The target is an endonuclease, an enzyme that cuts within nucleic acid strands. Its site here is a loop bearing serine, leucine and phenylalanine, together with the neighbouring helices, and the binder is a 125-residue nanobody.

Target sequence: MTRINTIDPSLLLNEHLIAELRELPRIPNAVLSGKAKINLSKIPAVYTLGTGHVTFFYNKLGYLRDRHVALRAEYLTRNGKEYMDGAYEDFDLSPLSNSLFHRHLCADWQPTPESVKINVERIRERFELRKRAYRFGTEIINDEAAWDTYYEKLKEKYDFL

Starting nanobody: QVQLQESGGGTVQPGGSLKLSCSAAPETYRRIAMAGWFRQAPGQEREFVAGINRVDGSTYYADSVKGRFTISRDNAMNAVYLQMNSVKAEDTAVYYCAADIPRSPSKPYDVDSYWGQGTQVTVSS

Predicted complex (target, then binder):
């Protein structure tokens, strides 16, 4: 499953940071290889976690490139070494950006307050079900006090929470 | 050798209609992945107008022309068309046919881009 988070990489839980580093490149790679079938009229207008999640990003590849750079930088900050020891290369958008008809796929995007709320609510829901303990850096989020501490950091970044 | 042959430009009254055509030799045409139209008014940058996927026929338009212009293709005639209806003074421009052609079949997004010579469309009373 491929999932793009909208929370700032510095505030991602450890498991989500690593999962997104693994999963994010699947979207631009599917477009660049020609495996993705691009239908502009079917690209959703709004970010969701369900149907249309991947296709929502088919025309926001510039955002995905920039986010991937930020995810790698955050991994380096937390771990003192590059993800996969630097063996992992960023994807190259130049084949699309050089095309007259495909350069519009390389657009930027900014996460909306609604998209951030969706991801925060999902983390809270999973925490309430107590399916697993989450980590933020070296901190374990396994009870309400730990959750409240983490949530206060989210509120410092996002004033709409 | 890739050559795009444009035709159909001219003078038209506001509210009127005009149809532009763009064709290529059969061996060139079947290599086209995307084709369409751009336009350039004096003192302006060249802007996207409409595009079509040659294979599946899906279309897309600049917001300024949606509902007024229709792009189509006829694979039997090796041609792409732009039907311009309800034209306005701001549609006055040189219109360029353009095409993206993959450098090889195995690299569909690794394209070279080609332009027609342009055809003038003038909307005037």
């Amino acid at each position: 499953m491929t999932r793009i988070n909208t929370i700032d990489p510095s505030l991602l839980l450890n498991e989500h940071l690593i999962a997104e580093l693994r999963e994010l490149p699947r979207i631009p790679n599917a477009v660049l290889s020609g495996k993705a079938k691009i239908n502009l009229s079917k690209i959703p207008a709004v970010y969701t976690l369900g149907t249309g999640h991947v296709t929502f990003f088919y025309n926001k590849l510039g955002y995905l490139r920039d986010r991937h750079v930020a995810l790698r930088a955050e991994y380096l900050t937390r771990n003192g070494k590059e993800y996969m020891d630097g063996a992992y290369e960023d994807f190259d958008l130049s084949p699309l950006s050089n095309s007259l008809f495909h350069r519009h796929l390389c657009a930027d995007w900014q996460p909306t307050p609604e998209s951030v709320k969706i991801n925060v609510e999902r983390i809270r829901e999973r925490f309430e079900l107590r399916k697993r303990a989450y980590r933020f850096g070296t901190e374990i989020i396994n009870d309400e006090a730990a959750w409240d501490t983490y949530y206060e950091k989210l509120k410092e970044k996002y004033d709409f929470l | 050798q890739v050559q795009l042959q444009e035709s159909g430009g001219g003078t038209v009254q506001p509210g009127g209609s005009l149809k532009l055509s763009c064709s290529a030799a059969p061996e060139t045409y079947r290599r086209i992945a995307m084709a369409g139209w751009f336009r350039q008014a004096p003192g302006q940058e060249r802007e996207f107008v409409a595009g079509i996927n040659r294979v599946d026929g899906s279309t897309y338009y600049a917001d300024s022309v949606k509902g007024r212009f229709t792009i189509s293709r006829d694979n039997a005639m090796n041609a792409v068309y732009l039907q311009m209806n309800s034209v306005k003074a701001e549609d006055t421009a040189v219109y360029y046919c353009a095409a993206d052609i993959p450098r090889s079949p195995s690299k569909p997004y690794d394209v070279d881009s080609y332009w027609g010579q342009g055809t003038q469309v003038t909307v005037s009373s």

Every structure and outcome below is computed, and none rests on a measurement. Numbering is sequential along each chain rather than by an antibody scheme. Each step swaps nanobody residues in the working design, the best one so far.

The first step is Gly51Arg/Tyr60Asp/Asp100Gly. In CDR2, Gly51 grazes target Phe101, while Tyr60 lies against target Leu40 and hydrogen-bonds to the Phe101 backbone. Asp100, in CDR3, touches Phe101 and bonds to target Ser99. Predicted binding is reduced, and no reliable pose emerges. Losing both hydrogen-bonding side chains may contribute, as may crowding by arginine.

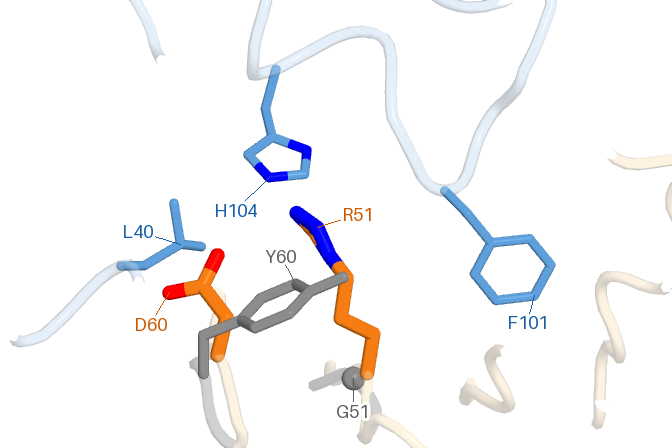
Tyr60Asp and Gly51Arg, with old side chains gray, new ones orange, and target Leu40, Phe101 and His104 blue. In every panel, a dashed line is a polar contact in that particular model; only those that persist from model to model count as bonds in the text.

Gly36Val/Tyr109Leu/Ser113Arg alters a CDR1 glycine beside target Phe101 and two CDR3 residues: Tyr109, which rests on target Val31, Leu32, Gly34, Leu96 and His102, and Ser113, which meets target Leu100. The predicted effect is strongly negative. The complex cannot be placed confidently, perhaps partly because leucine covers less surface than the tyrosine ring.

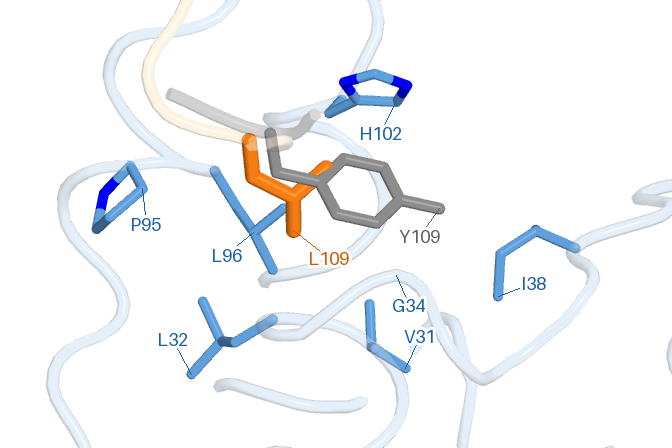
Tyr109Leu, overlaid on the earlier pose, with target Val31, Leu32, Leu96 and His102.

Met34Ala/Tyr60His shortens a CDR1 side chain touching target Phe101 and replaces the tyrosine that links target Leu40 and Phe101. The pair is predicted to be beneficial and enters the working design. Ala34 still touches Phe101, while His60 keeps Leu40 and trades the backbone bond for contact with target His104, possibly a better fit for its smaller ring. Nanobody Asp100 gains target Leu100 but loses its Ser99 bond, and Tyr109 leaves target Val31.

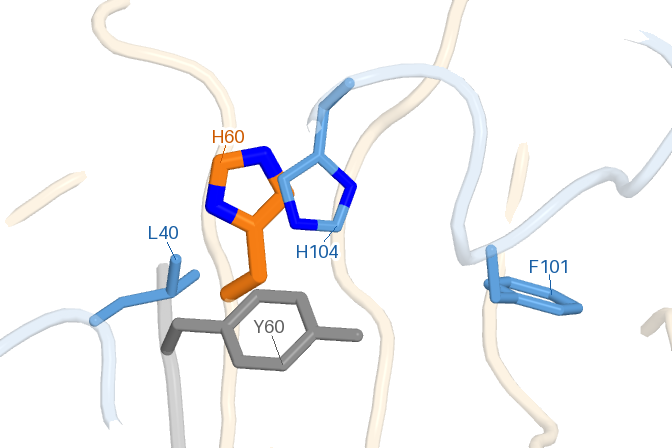
Tyr60His with target Leu40, Phe101 and His104.

Gly36Asn/Tyr109Ser changes the glycine bordering target Phe101 and the tyrosine now lying on target Leu32, Pro95, Leu96 and His102. Predicted binding is greatly reduced, with no dependable pose. A small, polar serine probably cannot cover this largely nonpolar patch, although the asparagine may share the blame.

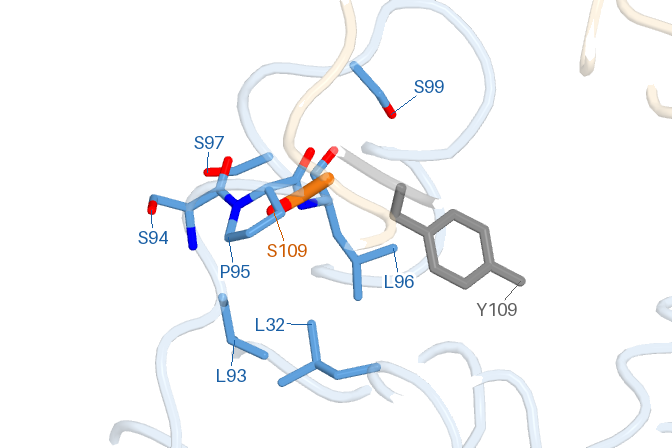
Tyr109Ser, overlaid on the earlier pose, with target Leu32, Pro95 and Leu96.

Tyr109Ile/Asp110Phe replaces the same tyrosine and its neighbour, which only brushes target Pro95. This is predicted to be very harmful. Ile109 retains target Leu32, Leu96 and His102, Phe110 takes over Pro95, and Asp100 regains its bond to target Ser99. So much contact survives that the size of the loss is unexplained, though a flat ring at 109 may matter.

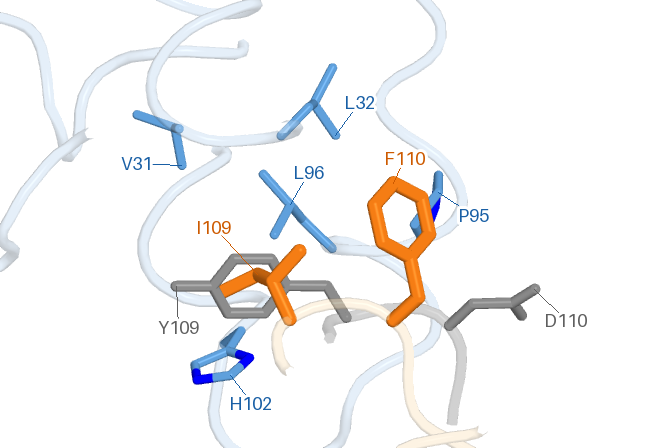
Tyr109Ile and Asp110Phe with target Leu32, Pro95, Leu96 and His102.

Ala34Met/Tyr109Phe restores methionine where alanine touches target Phe101 and removes the hydroxyl from the tyrosine on the target's Leu32 patch. The predicted effect is negative. Met34 keeps Phe101, but Phe109 loses target Pro95, and Asp100 exchanges target Leu100 and a Phe101 backbone bond for the Ser99 bond. Either swap could be responsible.

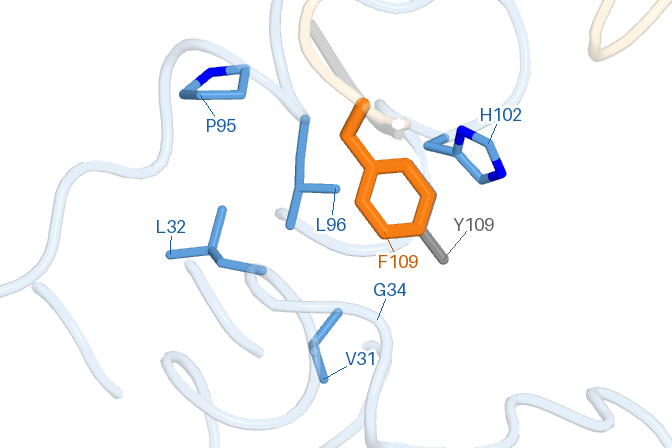
Tyr109Phe with target Leu32, Pro95, Leu96 and His102.

In Gly36Phe/Tyr109Arg/Ser113Lys, the outgoing residues face the target's Phe101, Leu32 patch and Leu100, respectively. The combination is predicted to be strongly deleterious and leaves the binding mode uncertain. Placing two positive charges against mostly hydrophobic surfaces is a plausible cause.

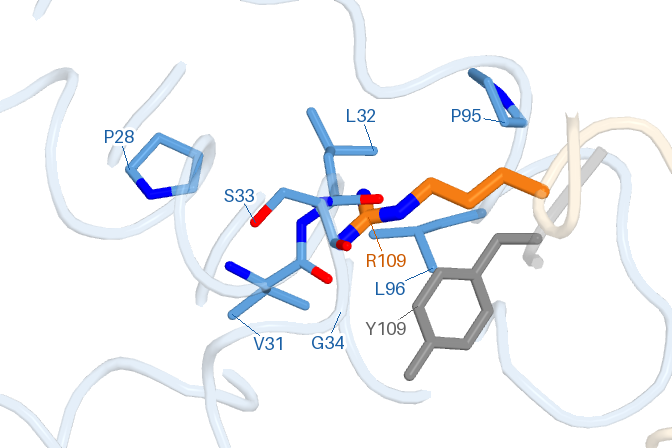
Tyr109Arg, overlaid on the earlier pose, with target Val31, Leu32, Pro95 and Leu96.

Next comes Ala34Tyr/Pro105Ser/Val111Phe. Ala34 touches target Phe101; in CDR3, Pro105 has no lasting target contact and Val111 meets target Ser99. Predicted binding is improved, and all three swaps are kept. Tyr34 lies against target Phe101 and His102, hydrogen-bonding to the latter, Phe111 also reaches His102, and Ser105 stays unengaged. Nanobody Pro108 gains target Ser33 and Tyr109 bonds to the backbone of target Val31, while Ala98 and Asp100 loosen from target Phe101 and Leu100, respectively. Enclosing His102 with aromatic rings may explain the gain.

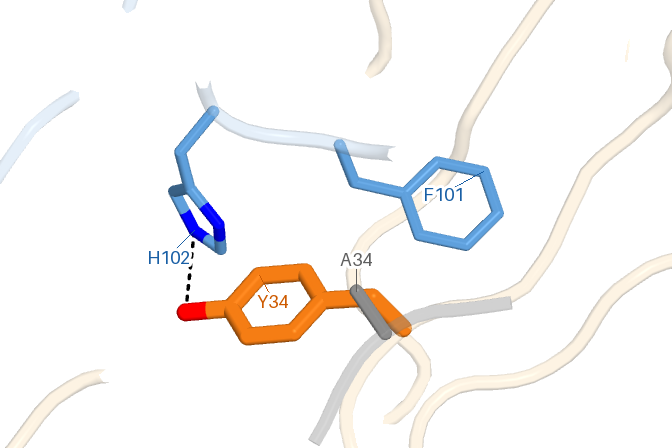
Ala34Tyr with target Phe101 and His102.

Phe111Glu/Ser113Val exchanges the ring on target His102 and the serine on target Leu100. The step is predicted to be harmful. Val113 preserves the Leu100 contact, whereas Glu111 only skims target Ser99 and His102, suggesting that lost ring packing is the main cost.

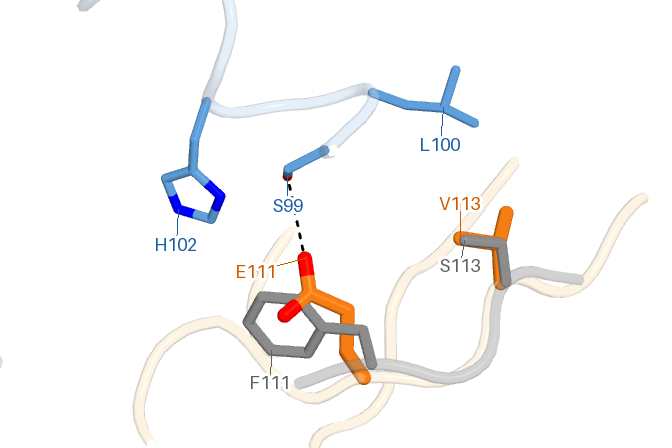
Phe111Glu and Ser113Val with target Ser99, Leu100 and His102.

Ala35Ile/Gly36Lys enlarges two CDR1 residues that lightly touch target Phe101. Predicted binding is sharply reduced, and no trustworthy pose results. Burying a lysine charge beside the phenyl ring may be costly.

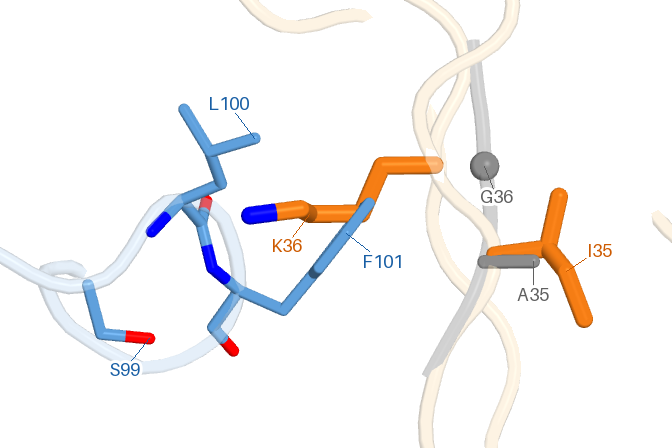
Gly36Lys and Ala35Ile, overlaid on the earlier pose, with target Ser99, Leu100 and Phe101.

Ala98Gly/Asp100Thr alters a CDR3 alanine at the edge of target Leu100 and Phe101, and the aspartate resting on Phe101. The pair is predicted to be deleterious. Gly98 still grazes Phe101 and Thr100 still lies against it, so the contacts offer little explanation.

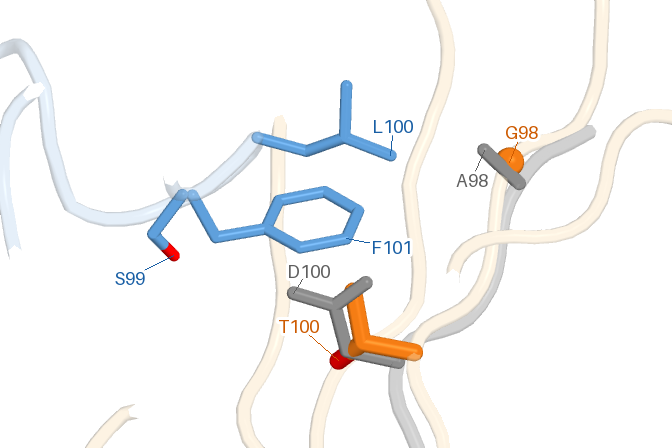
Asp100Thr and Ala98Gly with target Ser99, Leu100 and Phe101.

Thr59Met/Ala99Phe changes a CDR2 residue in faint contact with target Leu40 and a CDR3 residue in faint contact with target Phe101. The swaps are predicted to be roughly neutral and are not kept. Neither new side chain steadily engages the target, probably because both point away from it.

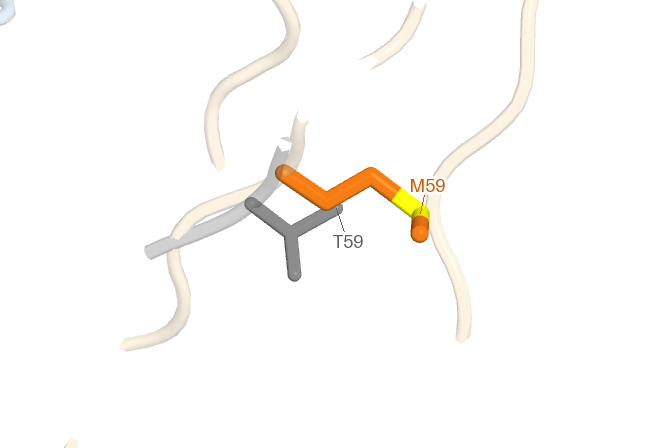
Thr59Met, with no target residue near enough to draw.

Ala98Val/Ala99Ser/Tyr109Glu replaces two alanines bordering target Phe101, along with the tyrosine that bonds to target Val31 and covers the Leu32 patch. The predicted effect is strongly negative, and the pose is unresolved. Glutamate likely suits that nonpolar surface poorly, though its effect is not isolated.

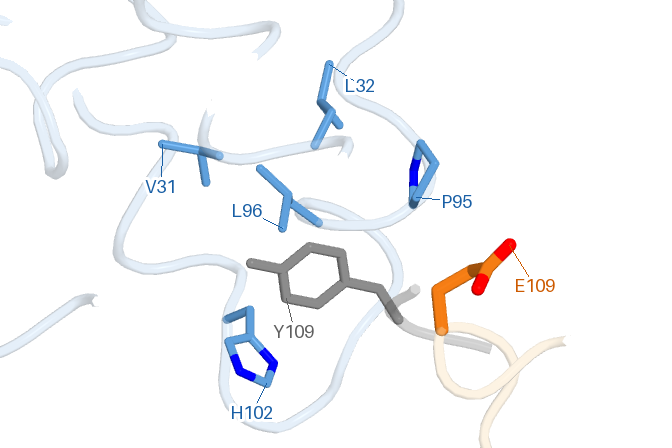
Tyr109Glu, overlaid on the earlier pose, with target Val31, Leu32, Pro95, Leu96 and His102.

Gly36Leu/Asp100Glu enlarges the glycine that grazes target Phe101 and lengthens the aspartate lying against it. The step is predicted to be helpful and gives a new working design. Leu36 contacts target Leu100 and Phe101, while nanobody framework residues Phe38 and Phe48 lose Phe101. Glu100 lies along target Ser99 and Leu100, hydrogen-bonding to Ser99 and to the Leu100 and Phe101 backbone, and Phe111 gains target Ser99. Leucine plausibly fills a hydrophobic gap, while the extra methylene brings the carboxylate within better reach of the loop. The earlier losses with swaps at 36 may reflect different side chains, the accompanying swaps, or both.

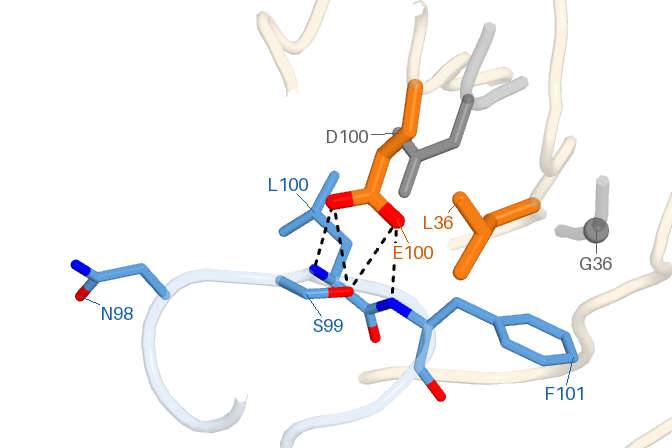
Asp100Glu and Gly36Leu with target Asn98, Ser99, Leu100 and Phe101.

Tyr34Asn/Glu100Asp/Phe111Glu exchanges both rings flanking target His102 and shortens the acid bonded to the target loop. Predicted binding is greatly reduced, with no convincing pose. Lost aromatic packing and shorter reach may both contribute.

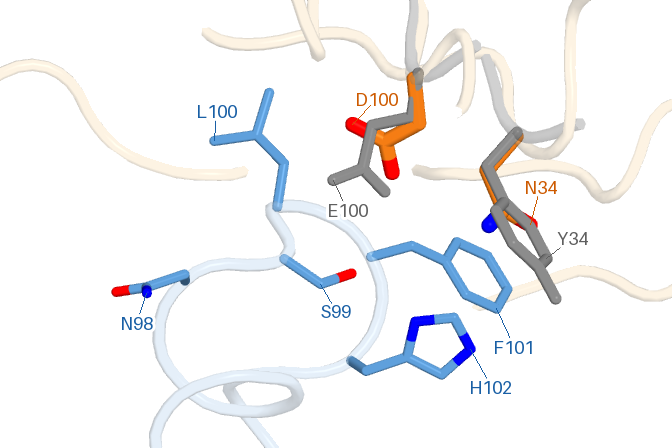
Glu100Asp and Tyr34Asn, overlaid on the earlier pose, with target Ser99, Leu100, Phe101 and His102.

In Leu36Trp/Ile52Leu/Ser113Asp, the outgoing leucine contacts target Leu100 and Phe101, the CDR2 isoleucine brushes Phe101, and the serine meets Leu100. These swaps are predicted to be highly deleterious, and the complex cannot be modelled reliably. Tryptophan may overfill the space, and aspartate may be unwelcome beside a nonpolar side chain.

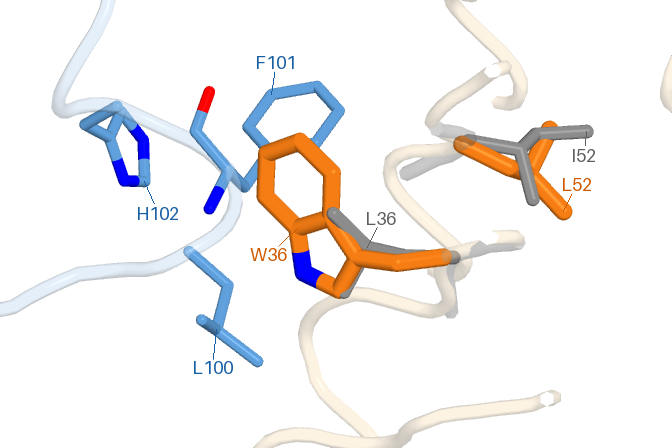
Leu36Trp and Ile52Leu, overlaid on the earlier pose, with target Leu100, Phe101 and His102.

The best design overall carries Met34Tyr/Gly36Leu/Tyr60His/Asp100Glu/Pro105Ser/Val111Phe relative to the start. Its predicted binding is greatly improved, and its interface is modelled with confidence.

Final nanobody: QVQLQESGGGTVQPGGSLKLSCSAAPETYRRIAYALWFRQAPGQEREFVAGINRVDGSTHYADSVKGRFTISRDNAMNAVYLQMNSVKAEDTAVYYCAAEIPRSSSKPYDFDSYWGQGTQVTVSS

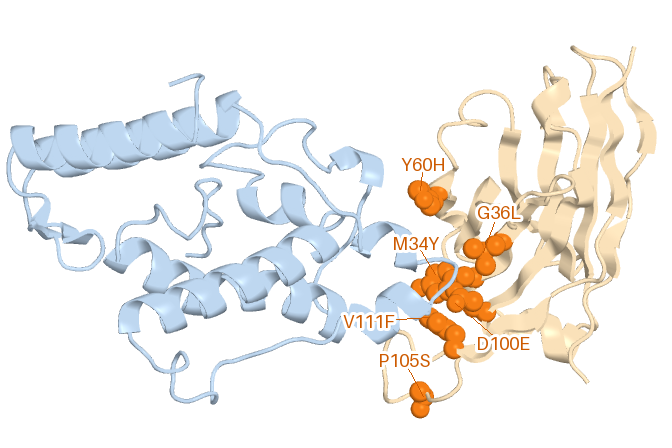
The final complex, with the target pale blue, the nanobody pale orange and side chains that differ from the start as orange spheres.

The predictions favor a binder that surrounds target Leu100 and Phe101 with nonpolar surface while hydrogen-bonding to their backbone. On the nanobody, Leu36, Tyr34 and framework Phe38 and Trp115 provide the cover, beside a small, uncharged Ser113, and the long acidic Glu100 supplies the bonds. Aromatic rings at 34 and 111 are favored around target His102, as is histidine at 60 against target Leu40 and His104. Tyrosine is preferred at 109, where it spans target Val31, Leu32, Pro95, Leu96 and His102; every variant replacing it, even with phenylalanine, fares worse. The predictions disfavor charge at 36, 109, 111 and 113, large rings at 36, and shorter side chains at 100. Because every step combines swaps, these preferences for individual positions remain inferences.